Mutating a minibinder against a DUF3572 domain protein

The target is a DUF3572 domain-containing protein from an unclassified Hyphomicrobium.

Target sequence: MQSDRAESIGVSALLFLAGETDRLVRFLTLTGLGPAELRAESRSPRILAAVLEHLLQDESLLLVFCASDSVPPEDIAPARRLLAEIAGEIDDPEFSA

Starting binder: SKEEIKKVIKERAKERKKEVSEEEFPDVVKEIAKEVFKEFGIDPDENELEVLMLAVIILLELN

The predicted pose of the binder on its target:
């Protein structure tokens, strides 16, 4: 899976949650993320991976998202995994090598 | 309703977004939200205000 597609899926998922306030509230409550943190880092791979993980733990919500945004359900787990790997690699000092 | 309040906040914030910097935008959205709640006769607590403000910002900035 391409990183651009994983980011696109993550952004679409976050927009989906924001479209209904109750969904956004539940996401913040279950993940423990603060509203200011989410606002500041809404495009970060770490936040987008957390959004997709939230959907993966709620199959009915996952399927609603996938239908509304035309994303194959099988793409969600690979997208989350790639975003989580990117988030972990950002902390790695490999840029000096 | 709360969904109507969110729609009004979003519409006003979208117009203001063209006129303010990205740094100023969250504060402008918060002020708009306070105005709209007052117009609907509702006195929101801080959590309600912050979450609606966040939802509007996400909807307008991540598009």
């Amino acid at each position: 899976m391409q990183s651009d597609r994983a980011e696109s899926i993550g952004v679409s998922a976050l927009l989906f949650l924001a479209g209904e306030t109750d969904r956004l509230v539940r996401f913040l409550t279950l993940t423990g993320l603060g509203p200011a943190e989410l606002r500041a880092e809404s495009r970060s791979p770490r936040i987008l991976a957390a959004v997709l993980e939230h959907l993966l733990q709620d199959e009915s919500l996952l399927l609603v998202f996938c239908a509304s945004d035309s994303v194959p359900p099988e793409d969600i787990a690979p997208a989350r995994r790639l975003l989580a790997e990117i988030a972990g690699e950002i902390d790695d000092p490999e840029f000096s090598a | 309703s709360k969904e109507e309040i969110k729609k009004v906040i979003k519409e006003r914030a979208k117009e203001r977004k063209k006129e303010v910097s990205e740094e100023e935008f969250p504060d402008v959205v918060k002020e708009i939200a306070k105005e709209v709640f007052k117009e609907f006769g509702i006195d929101p607590d801080e959590n309600e205000l912050e979450v609606l403000m966040l939802a509007v910002i996400i909807l307008l900035e991540l598009n």

All structures and effects here are computed, not measured, and each comparison rests on how a predicted interface scores.

Problem. The starting binder is the first template. What do A55L, I58M and L62K, in its third helix, do?

Solution. The mutant scores far below the template and has no reliable pose. Binder I58 originally packs against target L14, A18 and L38, and binder L62 against target V11, L14, L15, S42 and R43. Lysine probably suits this largely nonpolar patch poorly, while leucine at binder position 55 may crowd target A18 and L24.

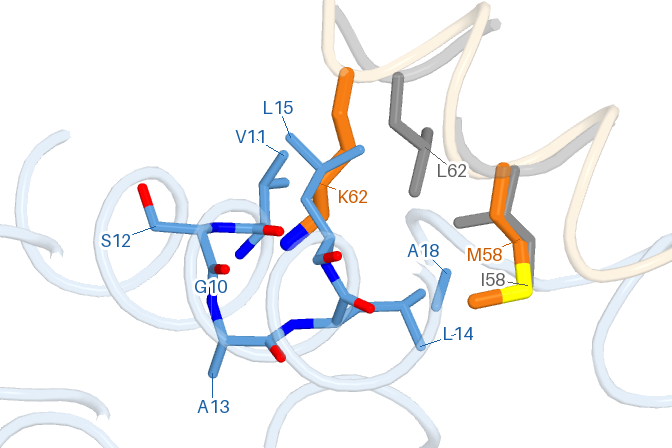
I58M and L62K overlaid on the template pose near target V11, L14, L15 and A18, with old side chains gray, new ones orange and the target blue. Dashes in these pictures mark polar contacts in a single prediction; the text goes by what most predictions agree on, which may be fewer bonds.

Problem. How does the binder fare with E3R and V51A?

Solution. It ranks lower, and its placement is uncertain. Alanine may lose the packing of binder V51 against target L24 and V25. Binder E3, in the first helix, only grazes target G19 and T21, though reversing its charge could also matter.

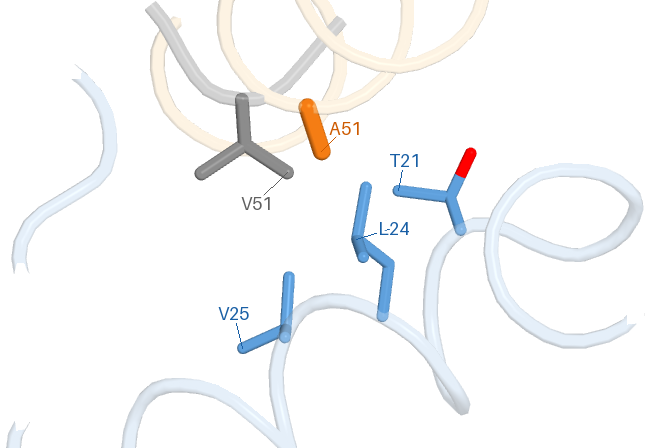
V51A with target T21, L24 and V25.

Problem. What follows from K6V and E50Q?

Solution. The score is about level, and the template stays. Binder K6 hydrogen-bonds to the backbone of target A18 and G19, whereas valine just brushes target T21. Binder Q50 rests on target P35 as E50 does. Neither the lysine's bonds nor the glutamate's charge seems essential.

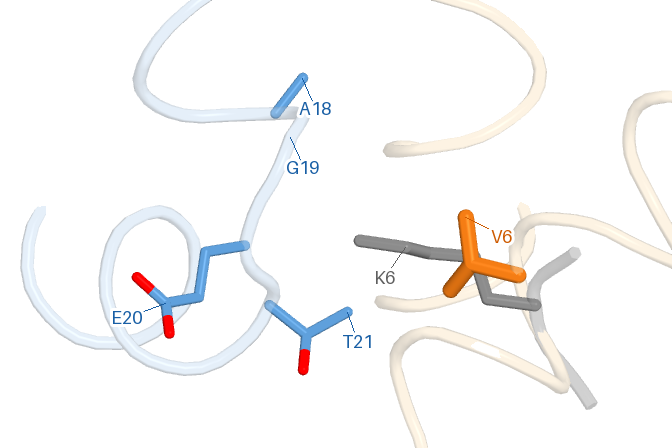
K6V with target A18, G19, E20 and T21.

Problem. How do I57Q, I58N and L62E compare with the template?

Solution. They are predicted to weaken binding greatly, leaving no dependable pose. Binder I57 lies against target R39, next to the packing made by binder I58 and L62. Polar replacements likely cover the target's exposed leucines poorly.

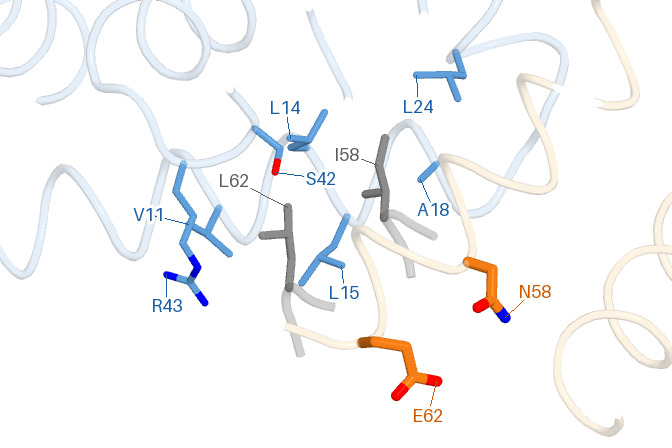
L62E and I58N overlaid on the template pose near target V11, L14, L15 and R43.

Problem. Where does a mutant with V51I, L54Q and I58V rank?

Solution. It ranks far lower, with no settled position on the target. Binder L54 contacts target L24, P35, L38 and R39, so glutamine may bury a polar group. Valine at binder position 58 also offers less reach toward target L14 and L38.

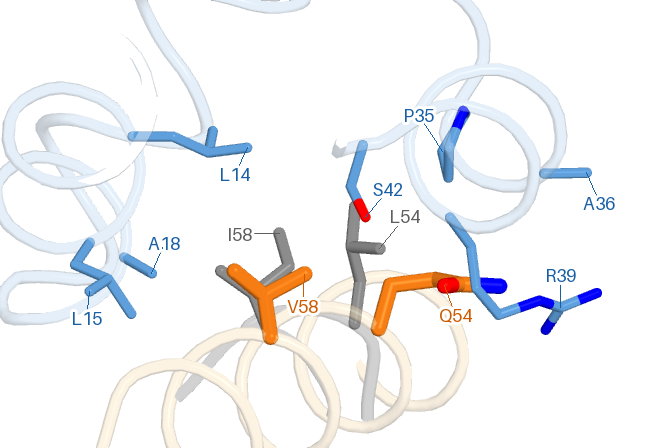
L54Q and I58V overlaid on the template pose near target L14, A18, P35 and R39.

Problem. What is the effect of E3M, E50L and L59R?

Solution. The mutant scores far below the template and is not reliably docked. Binder L59 sits against target A18, where a long, charged arginine may fit badly. The loss could also come from the other mutations, including leucine replacing the glutamate beside target P35.

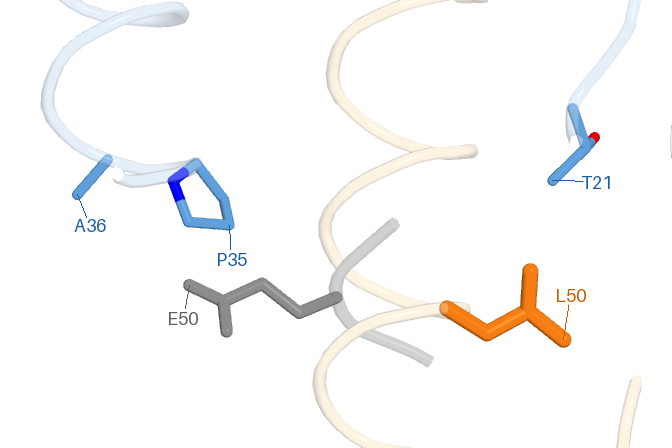
E50L overlaid on the template pose near target T21, P35 and A36.

Problem. What happens with I58T and L59I?

Solution. Predicted binding weakens, and the pose is unclear. Both binder positions meet target A18 in the template. Threonine offers less nonpolar surface than isoleucine, and the branch near the backbone of binder I59 may alter the fit.

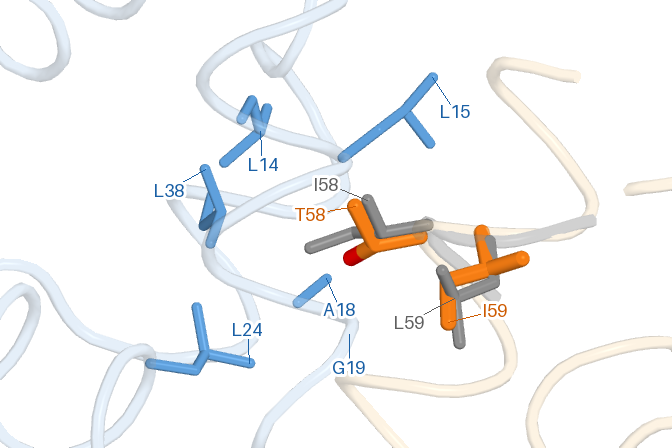
I58T and L59I with target L14, L15, A18 and L38.

Problem. How do K2L, E11A and K18P, in the binder's first helix, score?

Solution. They score about the same as the template, which is kept. None of these positions contacts the target consistently before or after, which probably explains the tolerance.

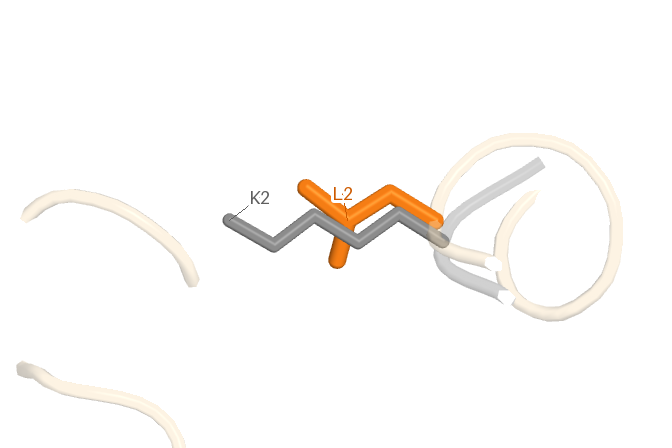
K2L, with no target residue close enough to draw.

Problem. What comes of pairing L59R with E61D?

Solution. The pair ranks lower and yields no trustworthy pose. Binder E61 has no lasting target contact, so suspicion falls again on arginine beside target A18. Aspartate favors helices less than glutamate, however, and may contribute.

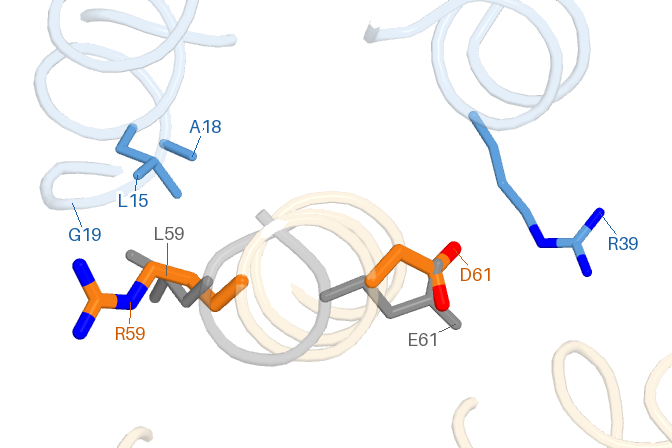
L59R and E61D with target L15, A18, G19 and R39.

Problem. How does the binder respond to E50L, M53R and L54Y?

Solution. It scores below the template, with its docking unresolved. Tyrosine may be too large for the space binder L54 occupies by target L24, P35 and L38. Binder M53 skims target R39, so arginine there could add repulsion.

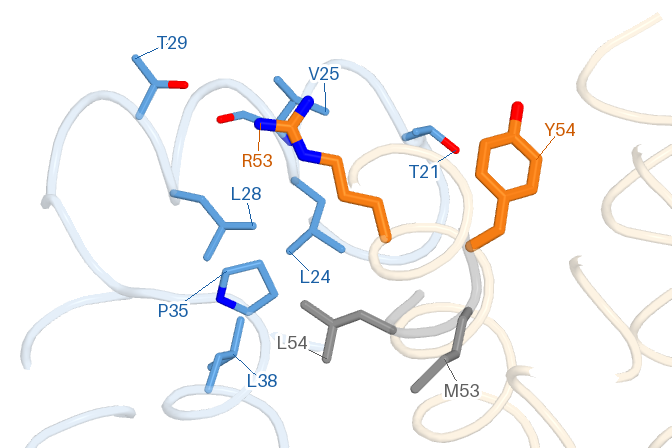
L54Y and M53R overlaid on the template pose near target L24, L28, P35 and L38.

Problem. What do E3Q and L54A do?

Solution. They are predicted to strengthen binding, and this mutant becomes the template. Binder A54 keeps contact with target P35 and R39 but gives up L24 and L38. Binder V51 shifts from target V25 to P35, binder P26 eases off target R39, and binder Q3 brushes target G19, E20 and T21. Alanine may let the helix settle differently, and glutamine removes a negative charge near target E20, but neither is tested alone.

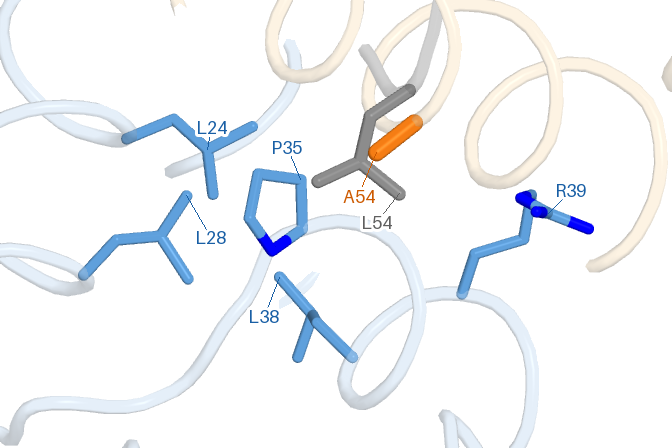
L54A with target L24, L28, P35, L38 and R39.

Problem. How do L49I, E50Q and L52Q compare with this template?

Solution. The mutant ranks lower and adopts a different pose. Binder I49 gains contact with target E7 and S8, binder Q50 leaves target P35, and binder position 52 trades target T21 for L15. Since E50Q is tolerated alongside K6V, losing the leucine against target T21 is a plausible cause.

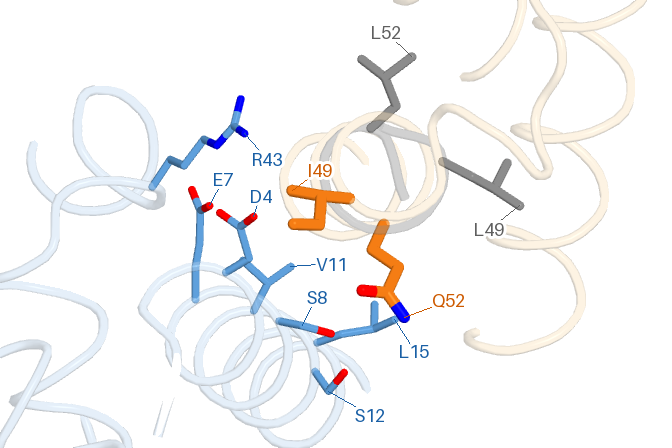
L49I and L52Q near target E7, S8 and L15, with the template binder overlaid on the mutant's pose.

Problem. What is the result of E50D and A54E?

Solution. Predicted binding weakens sharply, and no clear pose emerges. Both binder positions rest on target P35 in the template. Aspartate shortens one side chain, while glutamate may force a charge against the proline ring, despite target R39 being nearby.

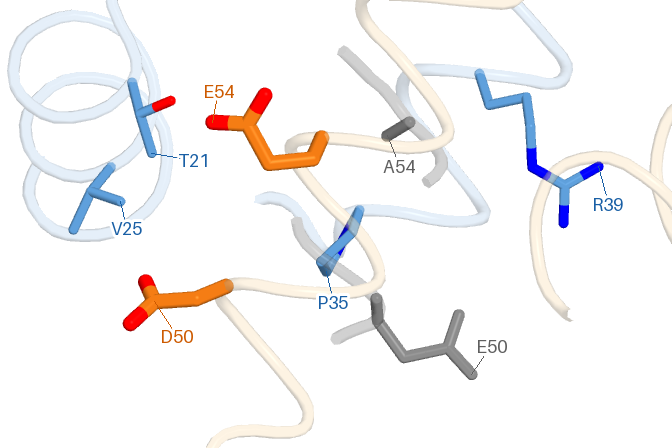
E50D and A54E overlaid on the template pose near target P35 and R39.

Problem. Where do P26F, E50N and E61D place the binder?

Solution. It ranks far below the template and lacks a convincing pose. Binder P26, in the second helix, and E61 only graze target R39 and R43, respectively. Asparagine may reach target P35 less well than binder E50, but the contacts do not explain so large a drop.

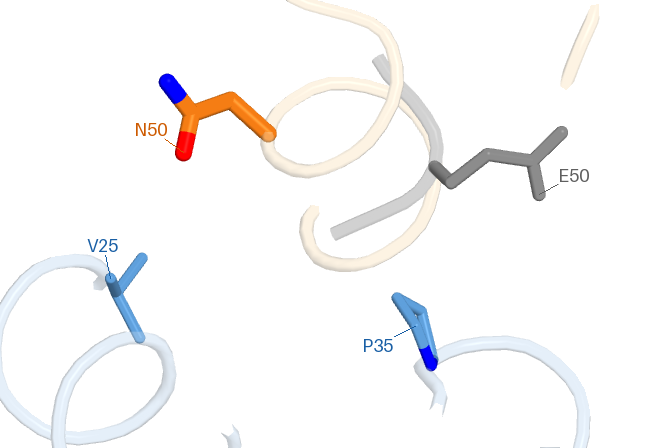
E50N overlaid on the template pose near target V25 and P35.

Problem. How do Q3P, A55P and I58K fare?

Solution. The score falls far below the template's, with no reliable placement. Proline at binder position 55 probably distorts the main contact helix near target A18 and L24. Lysine brings a charge where binder I58 meets target L14, A18 and L38.

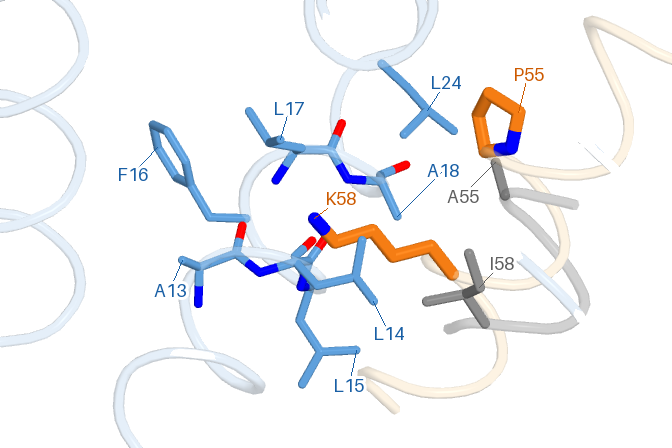
I58K and A55P overlaid on the template pose near target L14, L15, A18 and L24.

Problem. What happens with K6L and L59Q?

Solution. The mutant scores far above the template and replaces it. Binder Q59 still packs against target A18 and adds a hydrogen bond to its backbone, which leucine's side chain cannot make. Binder L6 loses the lysine's hydrogen bonds and lightly touches target A18, G19 and T21, while binder Q3 gains a bond to the target T21 backbone. Neutral amides appear to suit this helix end and loop, though the two mutations cannot be credited separately.

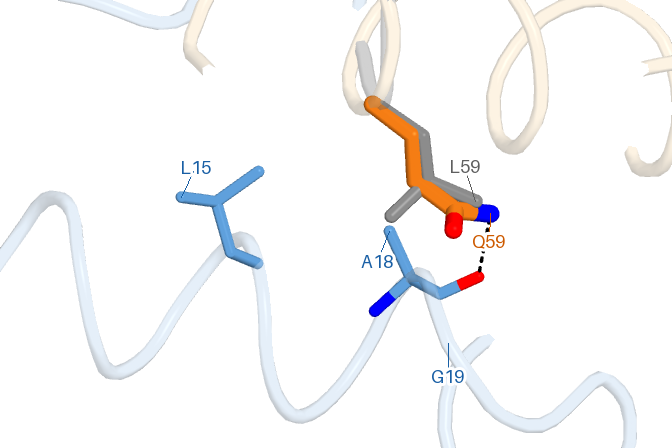
L59Q with target L15, A18 and G19.

Problem. What do P26Q, N47R and L62V do to this template?

Solution. They are predicted to weaken binding greatly. Binder Q26 and R47 form hydrogen bonds to target R39 and T29, respectively. Binder V62, however, keeps only target L15, losing V11, L14, S42 and R43. That lost packing probably outweighs the added bonds.

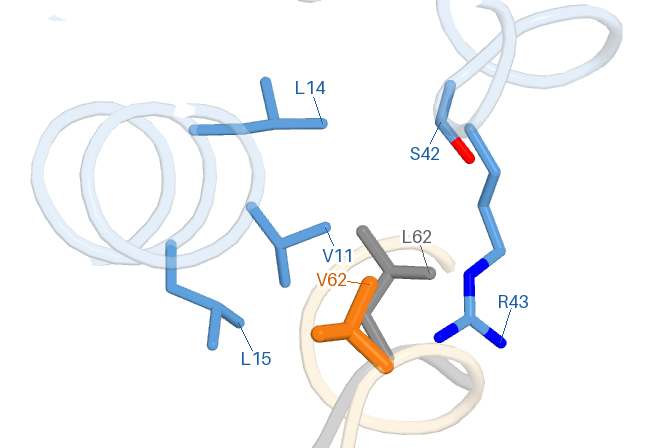
L62V with target V11, L14, L15, S42 and R43.

Problem. How do K2L, K7R and D45T rank?

Solution. The mutant ranks higher and becomes the template. Binder L2 packs against target T21, which the lysine only brushes, and binder L6 now packs there too. Binder positions 7 and 45 have no consistent target contact before or after. The earlier mutant containing K2L scores level, so any benefit from this leucine may depend on the intervening or accompanying mutations.

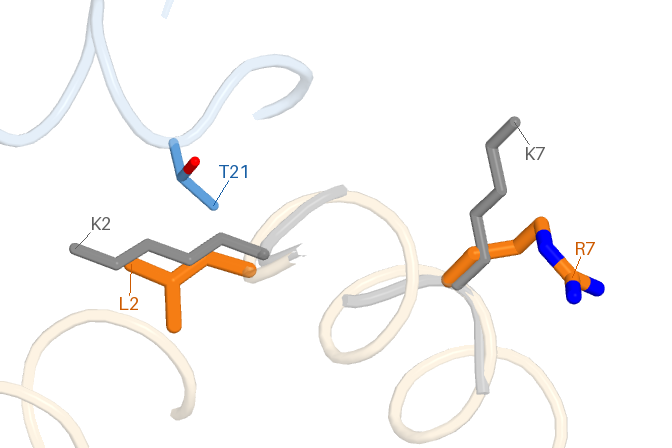
K2L and K7R with target T21.

This last template is the best design overall. It carries K2L, E3Q, K6L, K7R, D45T, L54A and L59Q, ranks far above the start and has a confidently predicted interface.

Final binder: SLQEILRVIKERAKERKKEVSEEEFPDVVKEIAKEVFKEFGIDPTENELEVLMAAVIIQLELN

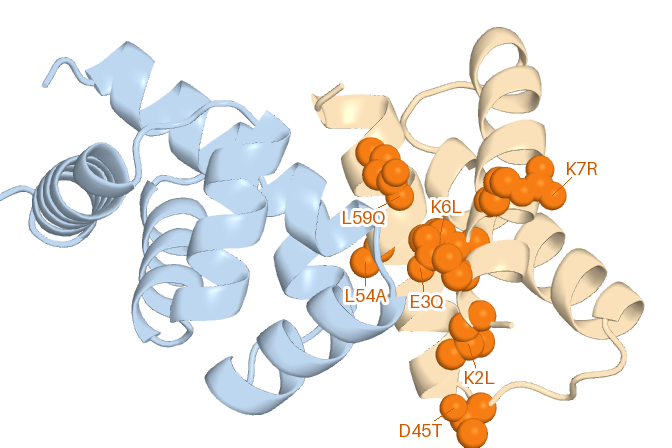
The final complex, with the target pale blue, the binder pale orange and side chains that differ from the start as orange spheres.

For this target, the predictions favor a nonpolar center on the binder's third helix. Binder I58 covers target L14, A18, L38 and R39, binder L62 covers target V11, L15, S42 and R43, and binder I57 lies against target R39. Every mutant replacing one of these ranks lower, although always with other mutations present. Around target P35, the favored binder residues are glutamate or perhaps glutamine at 50, valine at 51 and a small alanine at 54.

Along target A18 to T21, the predictions favor binder glutamines at 3 and 59 for backbone hydrogen bonds, and leucines at 2 and 6 to pack against target T21. They disfavor charged or shorter side chains at binder positions 58 and 62, tyrosine or long polar residues at 54, leucine or proline at 55, and arginine at 59.